# Minibinder variants against a YbjN domain-containing protein

The target is a YbjN domain-containing protein from Aureispira.

Target sequence: MPILESHRQLINDAILSLGIKPDICQQKENPNLWKLHRGTAQVIIVVQESTNHLEDKVSTISMMSPILQIPTDFEKTKELYDFILDANHKLITESFSVSNQWLLLNSSYYLDDMRRQEIIQMLDALSFHAQSFIRIIGEEFGINQETK

Starting binder: SEAIEIAYREYKEKLKEYRETGDEELLDEMVDKLVEIMSAPMPSKYMAYFYAYALLRNLSNELLESLKERVEESEKASEEVKEALKELIEKFIN

In silico complex, binder last:
Amino acid sequence: MPILESHRQLINDAILSLGIKPDICQQKENPNLWKLHRGTAQVIIVVQESTNHLEDKVSTISMMSPILQIPTDFEKTKELYDFILDANHKLITESFSVSNQWLLLNSSYYLDDMRRQEIIQMLDALSFHAQSFIRIIGEEFGINQETK
Amino acid sequence: SEAIEIAYREYKEKLKEYRETGDEELLDEMVDKLVEIMSAPMPSKYMAYFYAYALLRNLSNELLESLKERVEESEKASEEVKEALKELIEKFIN
Repeated sequence: MPILESHRQLINDAILSLGIKPDICQQKENPNLWKLHRGTAQVIIVVQESTNHLEDKVSTISMMSPILQIPTDFEKTKELYDFILDANHKLITESFSVSNQWLLLNSSYYLDDMRRQEIIQMLDALSFHAQSFIRIIGEEFGINQETK
Repeated sequence: SEAIEIAYREYKEKLKEYRETGDEELLDEMVDKLVEIMSAPMPSKYMAYFYAYALLRNLSNELLESLKERVEESEKASEEVKEALKELIEKFIN
């Protein structure tokens, strides 16, 4: 199913219900992409057309929050990866990944069955966990993500 | 989540004091903080495990064994919390 204007409007409605103007978040060069902040967490929202394992065309919503940039030659890399692999086993609706030295927290669902309330819950849960992980991982692994 | 973060910081202060004084009453207070963390209600409960993980991951085997015994004897922890904390502590003893 192609990405329809109704899907984009659903996401805009969810963002608006949180008190944020969607026009500020929605990217001009790509209307299927939103960038917003909640506390210390940045959240990137992407809607995409995909194909499932049965060859059906589906629409997906993905949210991603950068947690921190892993330093080059980080001494505690093994300990960090052990922590995030354990987290992936314990988390229910989110998972960690690493891309280009960035630790990311991700959440993805099929969009066709989602309502505004479920998108709000998805965004709220991701941003809540991301803020907590930014804090605890930064402190415990000695990774400073803020200027002094 | 604010309550979990407060208990997390209080644990760290008590651990530092324990290392300076050897006062074993502080071990009981540290267990109380772990129990507070692991007993957190929703939505904070999802993060409780990871805060406890962070507090336990770099402790000596001797200290971990002492904490495990005190967790088992805790009157404040539910059986579910006791089992979760014992499993987590045992993860780090090896």

All structures and binding effects here are computed estimates, and none has been tested experimentally.

## A54→L

Binder A54, on helix 3, rests against target I136 and E140. Basically, A54→L pushes predicted binding sharply upward. Leucine keeps those contacts and also reaches target F83 and F141, probably filling hydrophobic space that alanine leaves empty. Elsewhere, binder Y46 gains a hydrogen bond to target E94. This variant becomes the current lead.

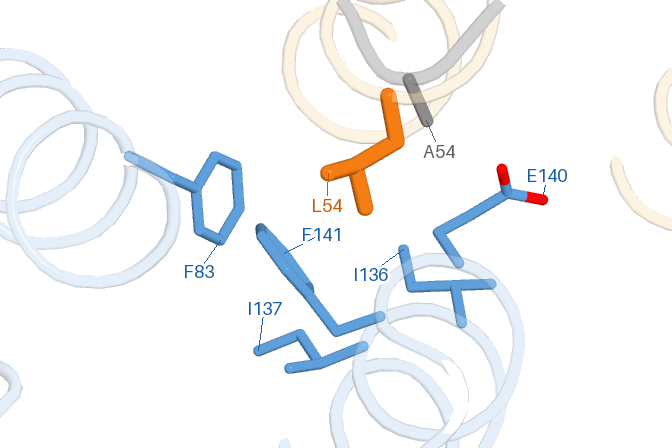
A54→L beside target F83, I136, E140 and F141, with the old side chain gray, the new one orange and target residues blue. Dashes in these pictures mark polar contacts in a single prediction; a bond that most other predictions lack is treated as absent in the text.

## Y46→D, Y51→E and L67→I

On binder helix 3, Y46 touches target L91, I92 and H129 and hydrogen-bonds to E94 and the I92 backbone. Y51 hydrogen-bonds to target R135 and lies against I136, while L67, on helix 4, has no lasting target contact. Given these swaps, the model expects improved binding.

D46 trades the tyrosine's contacts for a hydrogen bond to target H129. E51 forms a salt bridge with R135 while still touching I136, and I67 stays off the interface. Binder R9 also no longer sits near the like-charged R135, though it loses its bridge to E139. Better charge matching may explain the gain, but no swap is tested alone. All three carry forward.

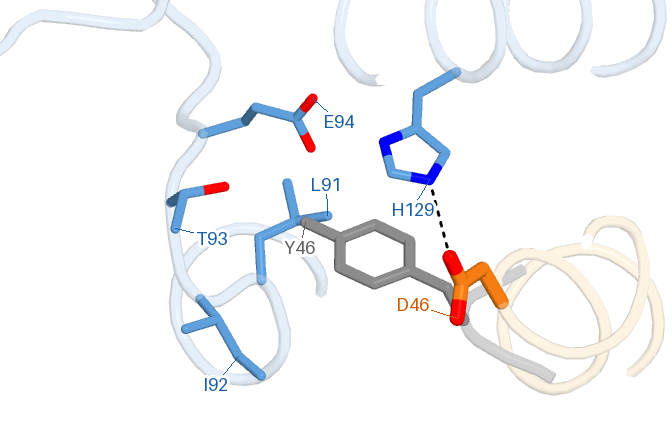
Y46→D with target L91, I92, E94 and H129.

## F50→L and Y53→L

Binder F50 nestles among target F83, A87, K90, L91 and F133, and Y53, a helical turn away, lies against F83 and D86. The predicted effect of these swaps on binding is severely detrimental. The model finds no reliable placement for the binder. Leucines may cover this patch less fully than aromatic rings do. The current lead stays.

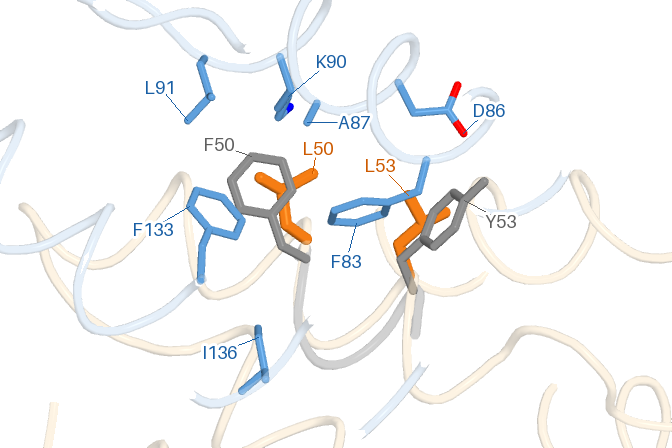
F50→L and Y53→L with target F83, D86, L91 and F133.

## N58→Y

Binder N58, in the loop after helix 3, hydrogen-bonds to target E79. With N58→Y, predicted affinity roughly matches that of the current lead. Tyrosine leans on E79 and hydrogen-bonds to its backbone, while binder R57 loses its salt bridge to target E140. The gains and losses may cancel, and the swap is not kept.

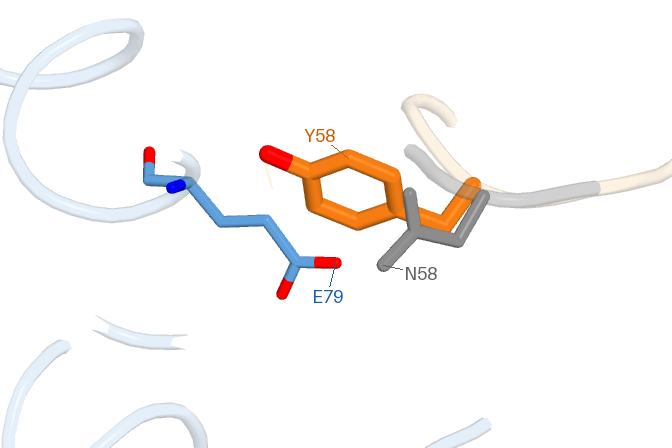
N58→Y next to target E79.

## E5→D, M47→P and Y49→F

Binder E5, on helix 1, forms a salt bridge with target R135. On helix 3, M47 contacts target H129, S132 and F133, and Y49 touches K90 and hydrogen-bonds to D86. With these swaps, the binder's modelled hold on the target loosens greatly.

No trustworthy pose emerges. Proline could distort the helix, phenylalanine lacks the hydrogen-bonding hydroxyl, and aspartate has less reach than glutamate. Any of these could contribute, and none is kept.

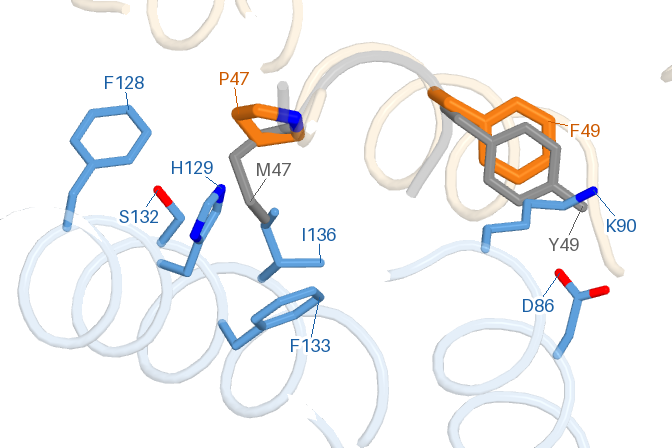
M47→P and Y49→F with target D86, K90, H129 and F133.

## Y8→A, F50→I and K91→I

Binder Y8, on helix 1, touches target I136 and E139 and hydrogen-bonds to E140. F50 fills the patch between target F83 and F133, and binder K91, on helix 5, pairs with target D86. In this variant, the predicted bond with the target is far weaker than in the current lead. Its pose is uncertain, plausibly because two rings and a charge partner disappear together. The variant is dropped.

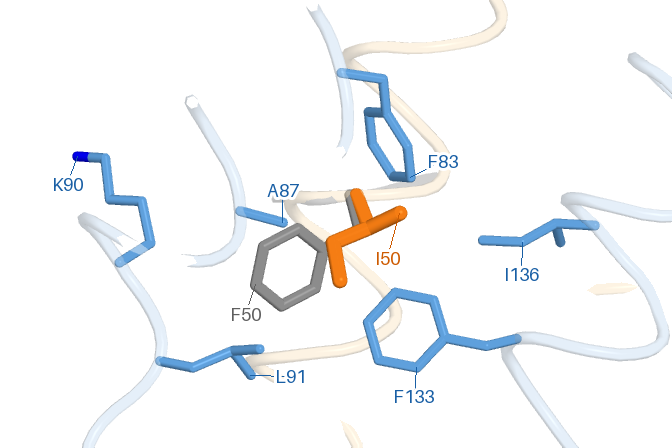
F50→I, overlaid on the earlier design's pose, with target F83, L91 and F133.

## Y53→L

Binder Y53 lies across target F83 and D86. Basically, Y53→L by itself pushes predicted binding steeply downward. Leucine still touches F83 but no longer meets D86, which suggests that this position needs tyrosine's reach and polar tip as well as a hydrophobic surface. Y53 stays.

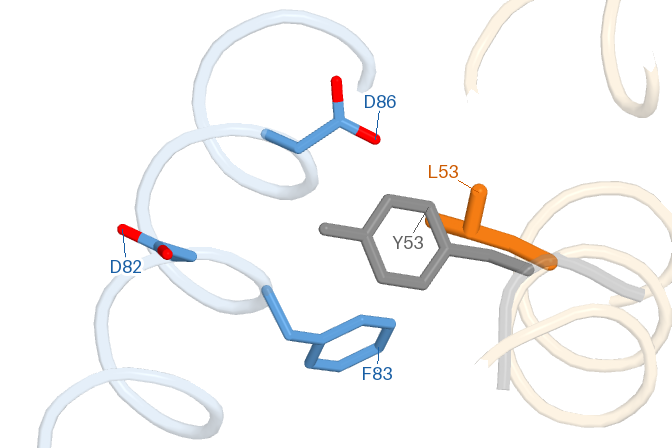
Y53→L with target D82, F83 and D86.

## K12→L and Y53→M

Binder K12, on helix 1, forms a salt bridge with target E140, and Y53 contacts F83 and D86. Given this pair, the model expects greatly diminished binding. It cannot place the binder with confidence. Leucine cannot pair with an acid, and flexible methionine may be a poor substitute for a flat ring. Neither swap is adopted.

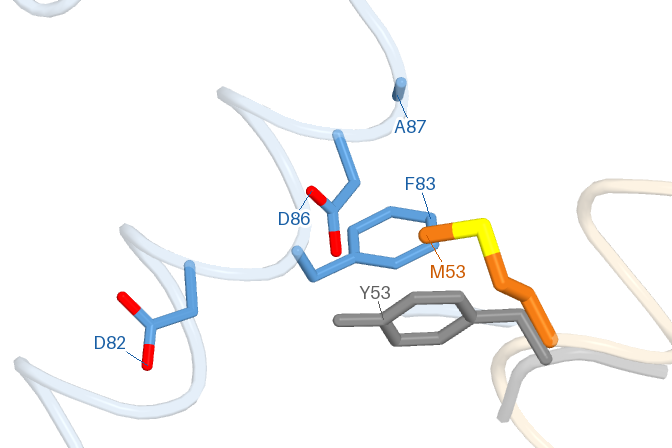
Y53→M with target D82, F83, D86 and A87.

## F50→V, R57→F and K91→R

Binder F50 occupies the patch around target L91, loop residue R57 bridges to target E140, and binder K91 bridges to target D86. The computed effect on binding is strongly unfavorable. There is no dependable pose to inspect. Valine is probably too small for the patch, and F57 removes a charge facing an acidic surface. The milder K91→R cannot be judged separately, and the current lead is retained.

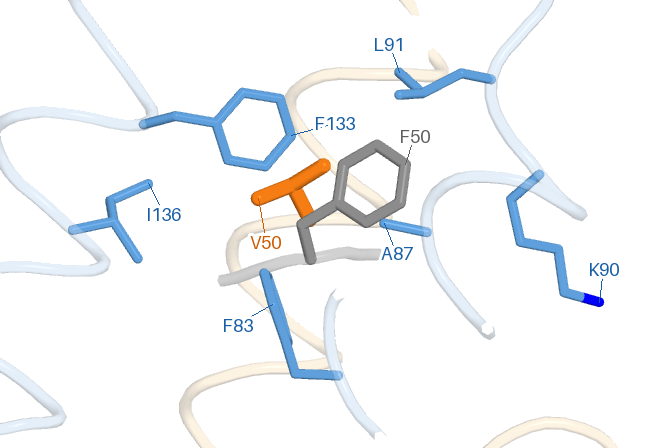
F50→V among target F83, A87, L91 and F133.

## S44→D and N58→K

Binder S44, early in helix 3, only grazes target F128, and N58 hydrogen-bonds to target E79. With both swaps, predicted affinity increases relative to the current lead.

K58 lies along E79 and forms a salt bridge with it, and binder D46 now also rests against target H129. D44 remains marginal to the interface, though an acid near a helix's start can stabilize it. The new charge pair is a likely contributor, but is not isolated. This variant becomes the current lead.

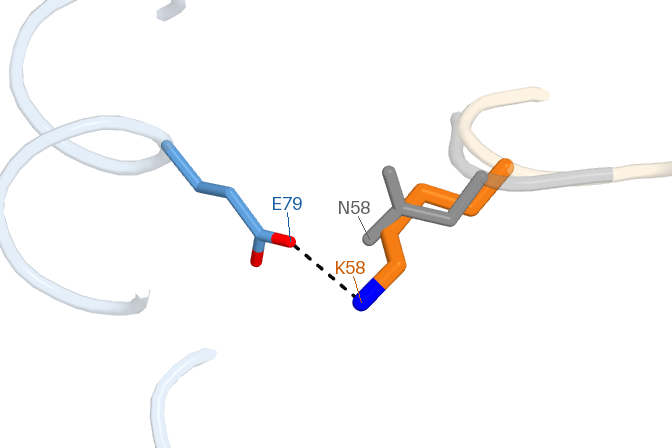
N58→K next to target E79.

## M47→Q and Y49→F

Binder M47 sits against target H129, S132 and F133, while Y49 touches K90 and D86, hydrogen-bonding to the latter. With these swaps, the predicted hold on the target loosens markedly.

Q47 keeps methionine's neighbors and adds F128, but brings a polar amide to a largely aromatic surface. F49 retains only K90. Binder Y53 picks up a hydrogen bond to target D86, while D46 loses its bond to H129. Poorer chemical matching at either swapped position could be responsible, and both are discarded.

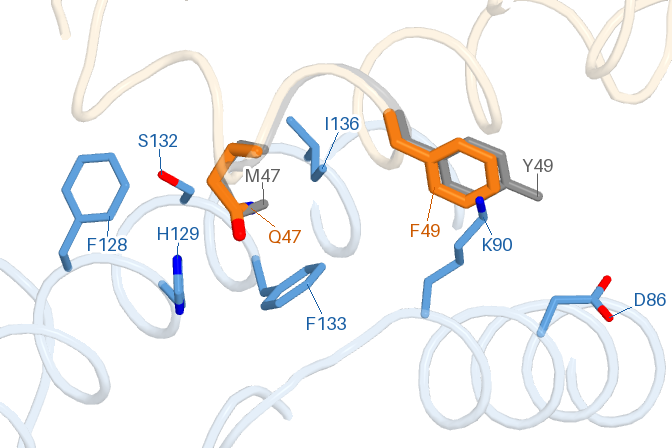
M47→Q and Y49→F with target D86, K90, H129 and F133.

## D44→Y and Y53→L

Binder D44 just brushes target F128, and Y53 covers F83 and D86. In this variant, the modelled bond with the target is weaker than in the current lead. Y44 settles against F128, but L53 again touches only F83, and binder Y49 stops packing against D86. Since Y53→L hurt predicted binding alone, it is the likelier cause. Neither swap carries forward.

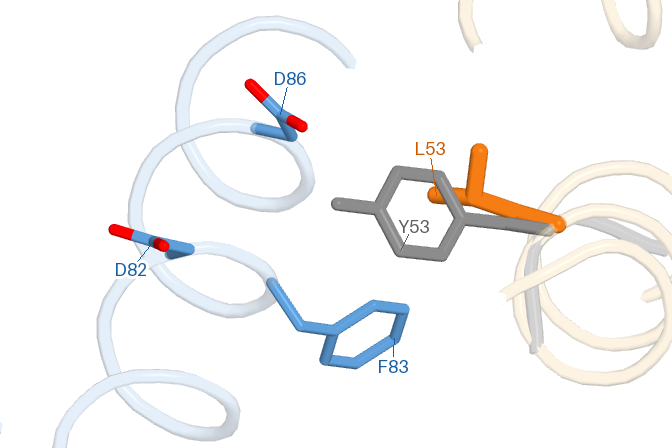
Y53→L beside target D82, F83 and D86.

## A40→P, D44→S and L54→P

Binder A40, in a loop, makes no consistent target contact. D44 skims target F128, and L54 contacts F83, I136, E140 and F141. Basically, these swaps push predicted binding far downward.

P40 stays clear of the target and S44 rests on F128. P54 touches I136, E139 and E140 but loses both phenylalanines, and binder Y8 and K12 lose their bonds to E140. Proline in helix 3 probably disturbs both the backbone and the hydrophobic fit. The current lead stands.

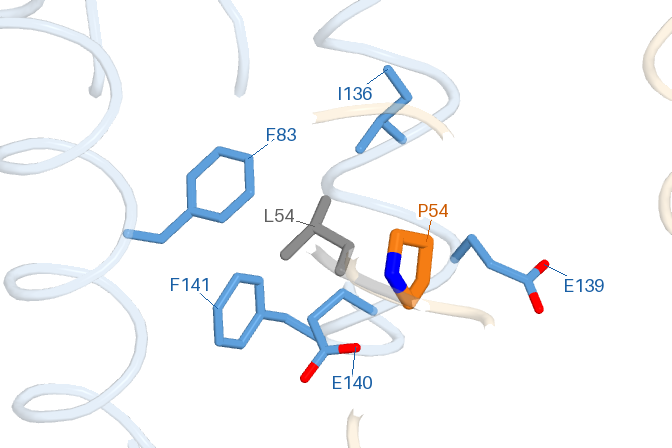
L54→P with target F83, I136, E140 and F141.

## Y49→E and Y53→F

Binder Y49 hydrogen-bonds to target D86 and touches K90, while Y53 contacts F83 and D86. Given these swaps, the model expects diminished binding. E49 makes no stable target contact, perhaps because D86 repels it, and F53 touches only F83. Binder K91 also loses its bridge to D86 and sits near the like-charged target K90. Leaving D86 without these partners may explain the drop. Both tyrosines stay.

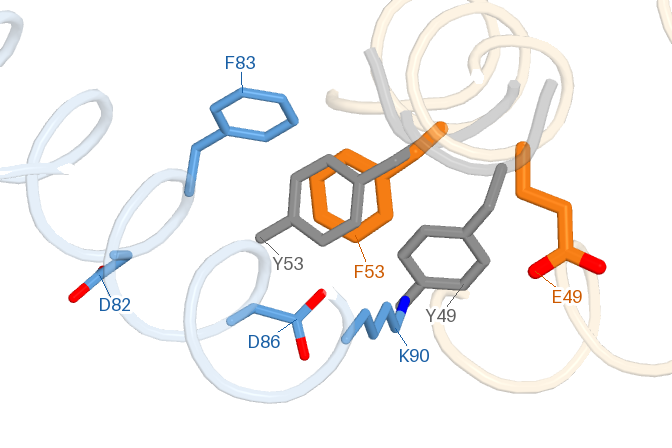
Y49→E and Y53→F with target F83, D86 and K90.

## P43→W and F50→D

Binder P43, early in helix 3, rests on target F128, and F50 sits among F83, A87, K90, L91 and F133. The predicted effect on binding is heavily detrimental. The model settles on no credible pose. Burying aspartate in a mostly hydrophobic patch would be costly, and tryptophan may crowd F128. The variant is set aside.

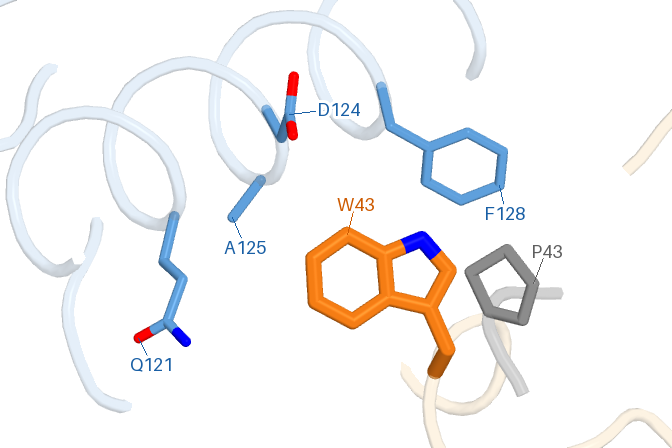
P43→W, overlaid on the earlier design's pose, with target Q121, D124, A125 and F128.

## E5→W and P43→E

Binder E5 lies against target R135, and P43 against F128. With these swaps, computed affinity decreases relative to the current lead. W5 spreads over R135, I136 and E139, while E43 scarcely meets F128. Binder E2 gains a salt bridge to R135, but E51 loses its own, and Y8 leaves I136. The bulky tryptophan may displace useful neighbors, and glutamate may suit F128 poorly. Neither is kept.

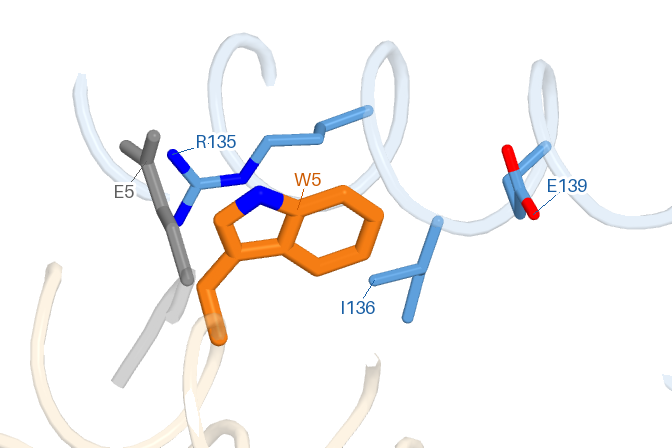
E5→W with target R135, I136 and E139.

## D44→L, D46→A and Y53→F

Binder D44 lightly touches target F128, D46 hydrogen-bonds to H129, and Y53 contacts F83 and D86. With these swaps, the expected hold on the target loosens drastically. The binder has no well-defined pose. Losing polar groups near H129 and D86 may matter, though their shares cannot be separated. The current lead is unchanged.

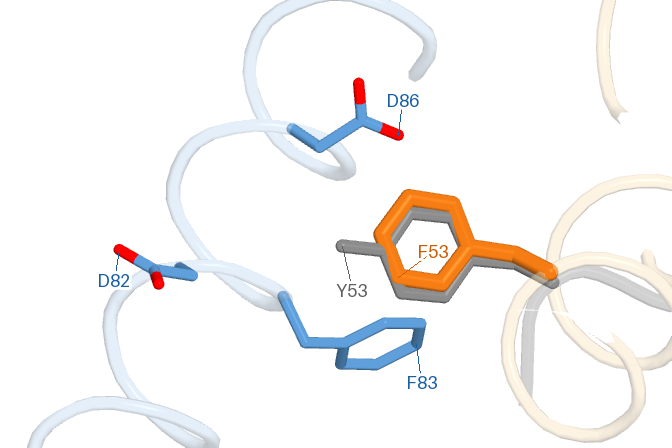
Y53→F with target D82, F83 and D86.

## Final design

The best design carries S44→D, Y46→D, Y51→E, A54→L, N58→K and L67→I. It is predicted to bind far better than the starting binder, with a confidently modelled interface.

Final binder: SEAIEIAYREYKEKLKEYRETGDEELLDEMVDKLVEIMSAPMPDKDMAYFEAYLLLRKLSNELLESIKERVEESEKASEEVKEALKELIEKFIN

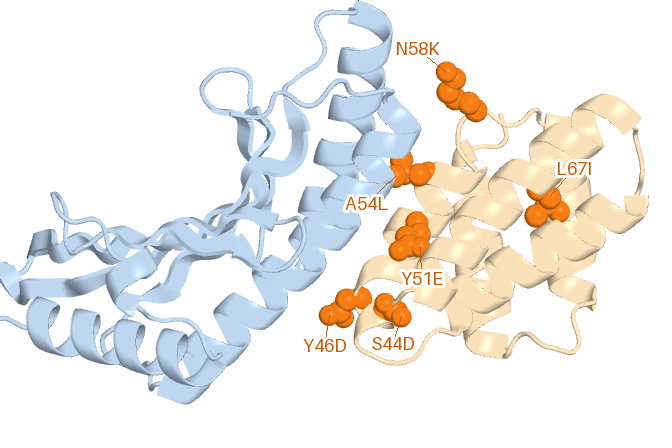
The final complex, with the target pale blue, the binder pale orange and side chains that differ from the start as orange spheres.

## What the predictions favor

The predictions favor a binder whose helix 3 covers the target's hydrophobic face. Leucine at binder position 54, reaching target F83, I136 and F141, gives the clearest single gain. Tyrosine at 53 spans F83 and D86, and every variant replacing it fares worse. The same holds for F50, which sits among target F83, L91 and F133, and for M47 and Y49, although these are only changed alongside other swaps.

Around that core, the models favor complementary polar groups. Binder D46 meets target H129 and E51 meets R135. Binder R9, K12, R57 and K58 face the acidic E79, E139 and E140, while Y8 hydrogen-bonds to E140. Binder Y49 and K91 engage target D86.

The predictions argue against shrinking the aromatic residues at binder positions 50 and 53, putting charge at 50, placing proline at 47 or 54, and stripping target D86 of its partners. Extra bulk at the edges, at positions 5, 44 or 58, adds contacts but yields no predicted gain in these variants.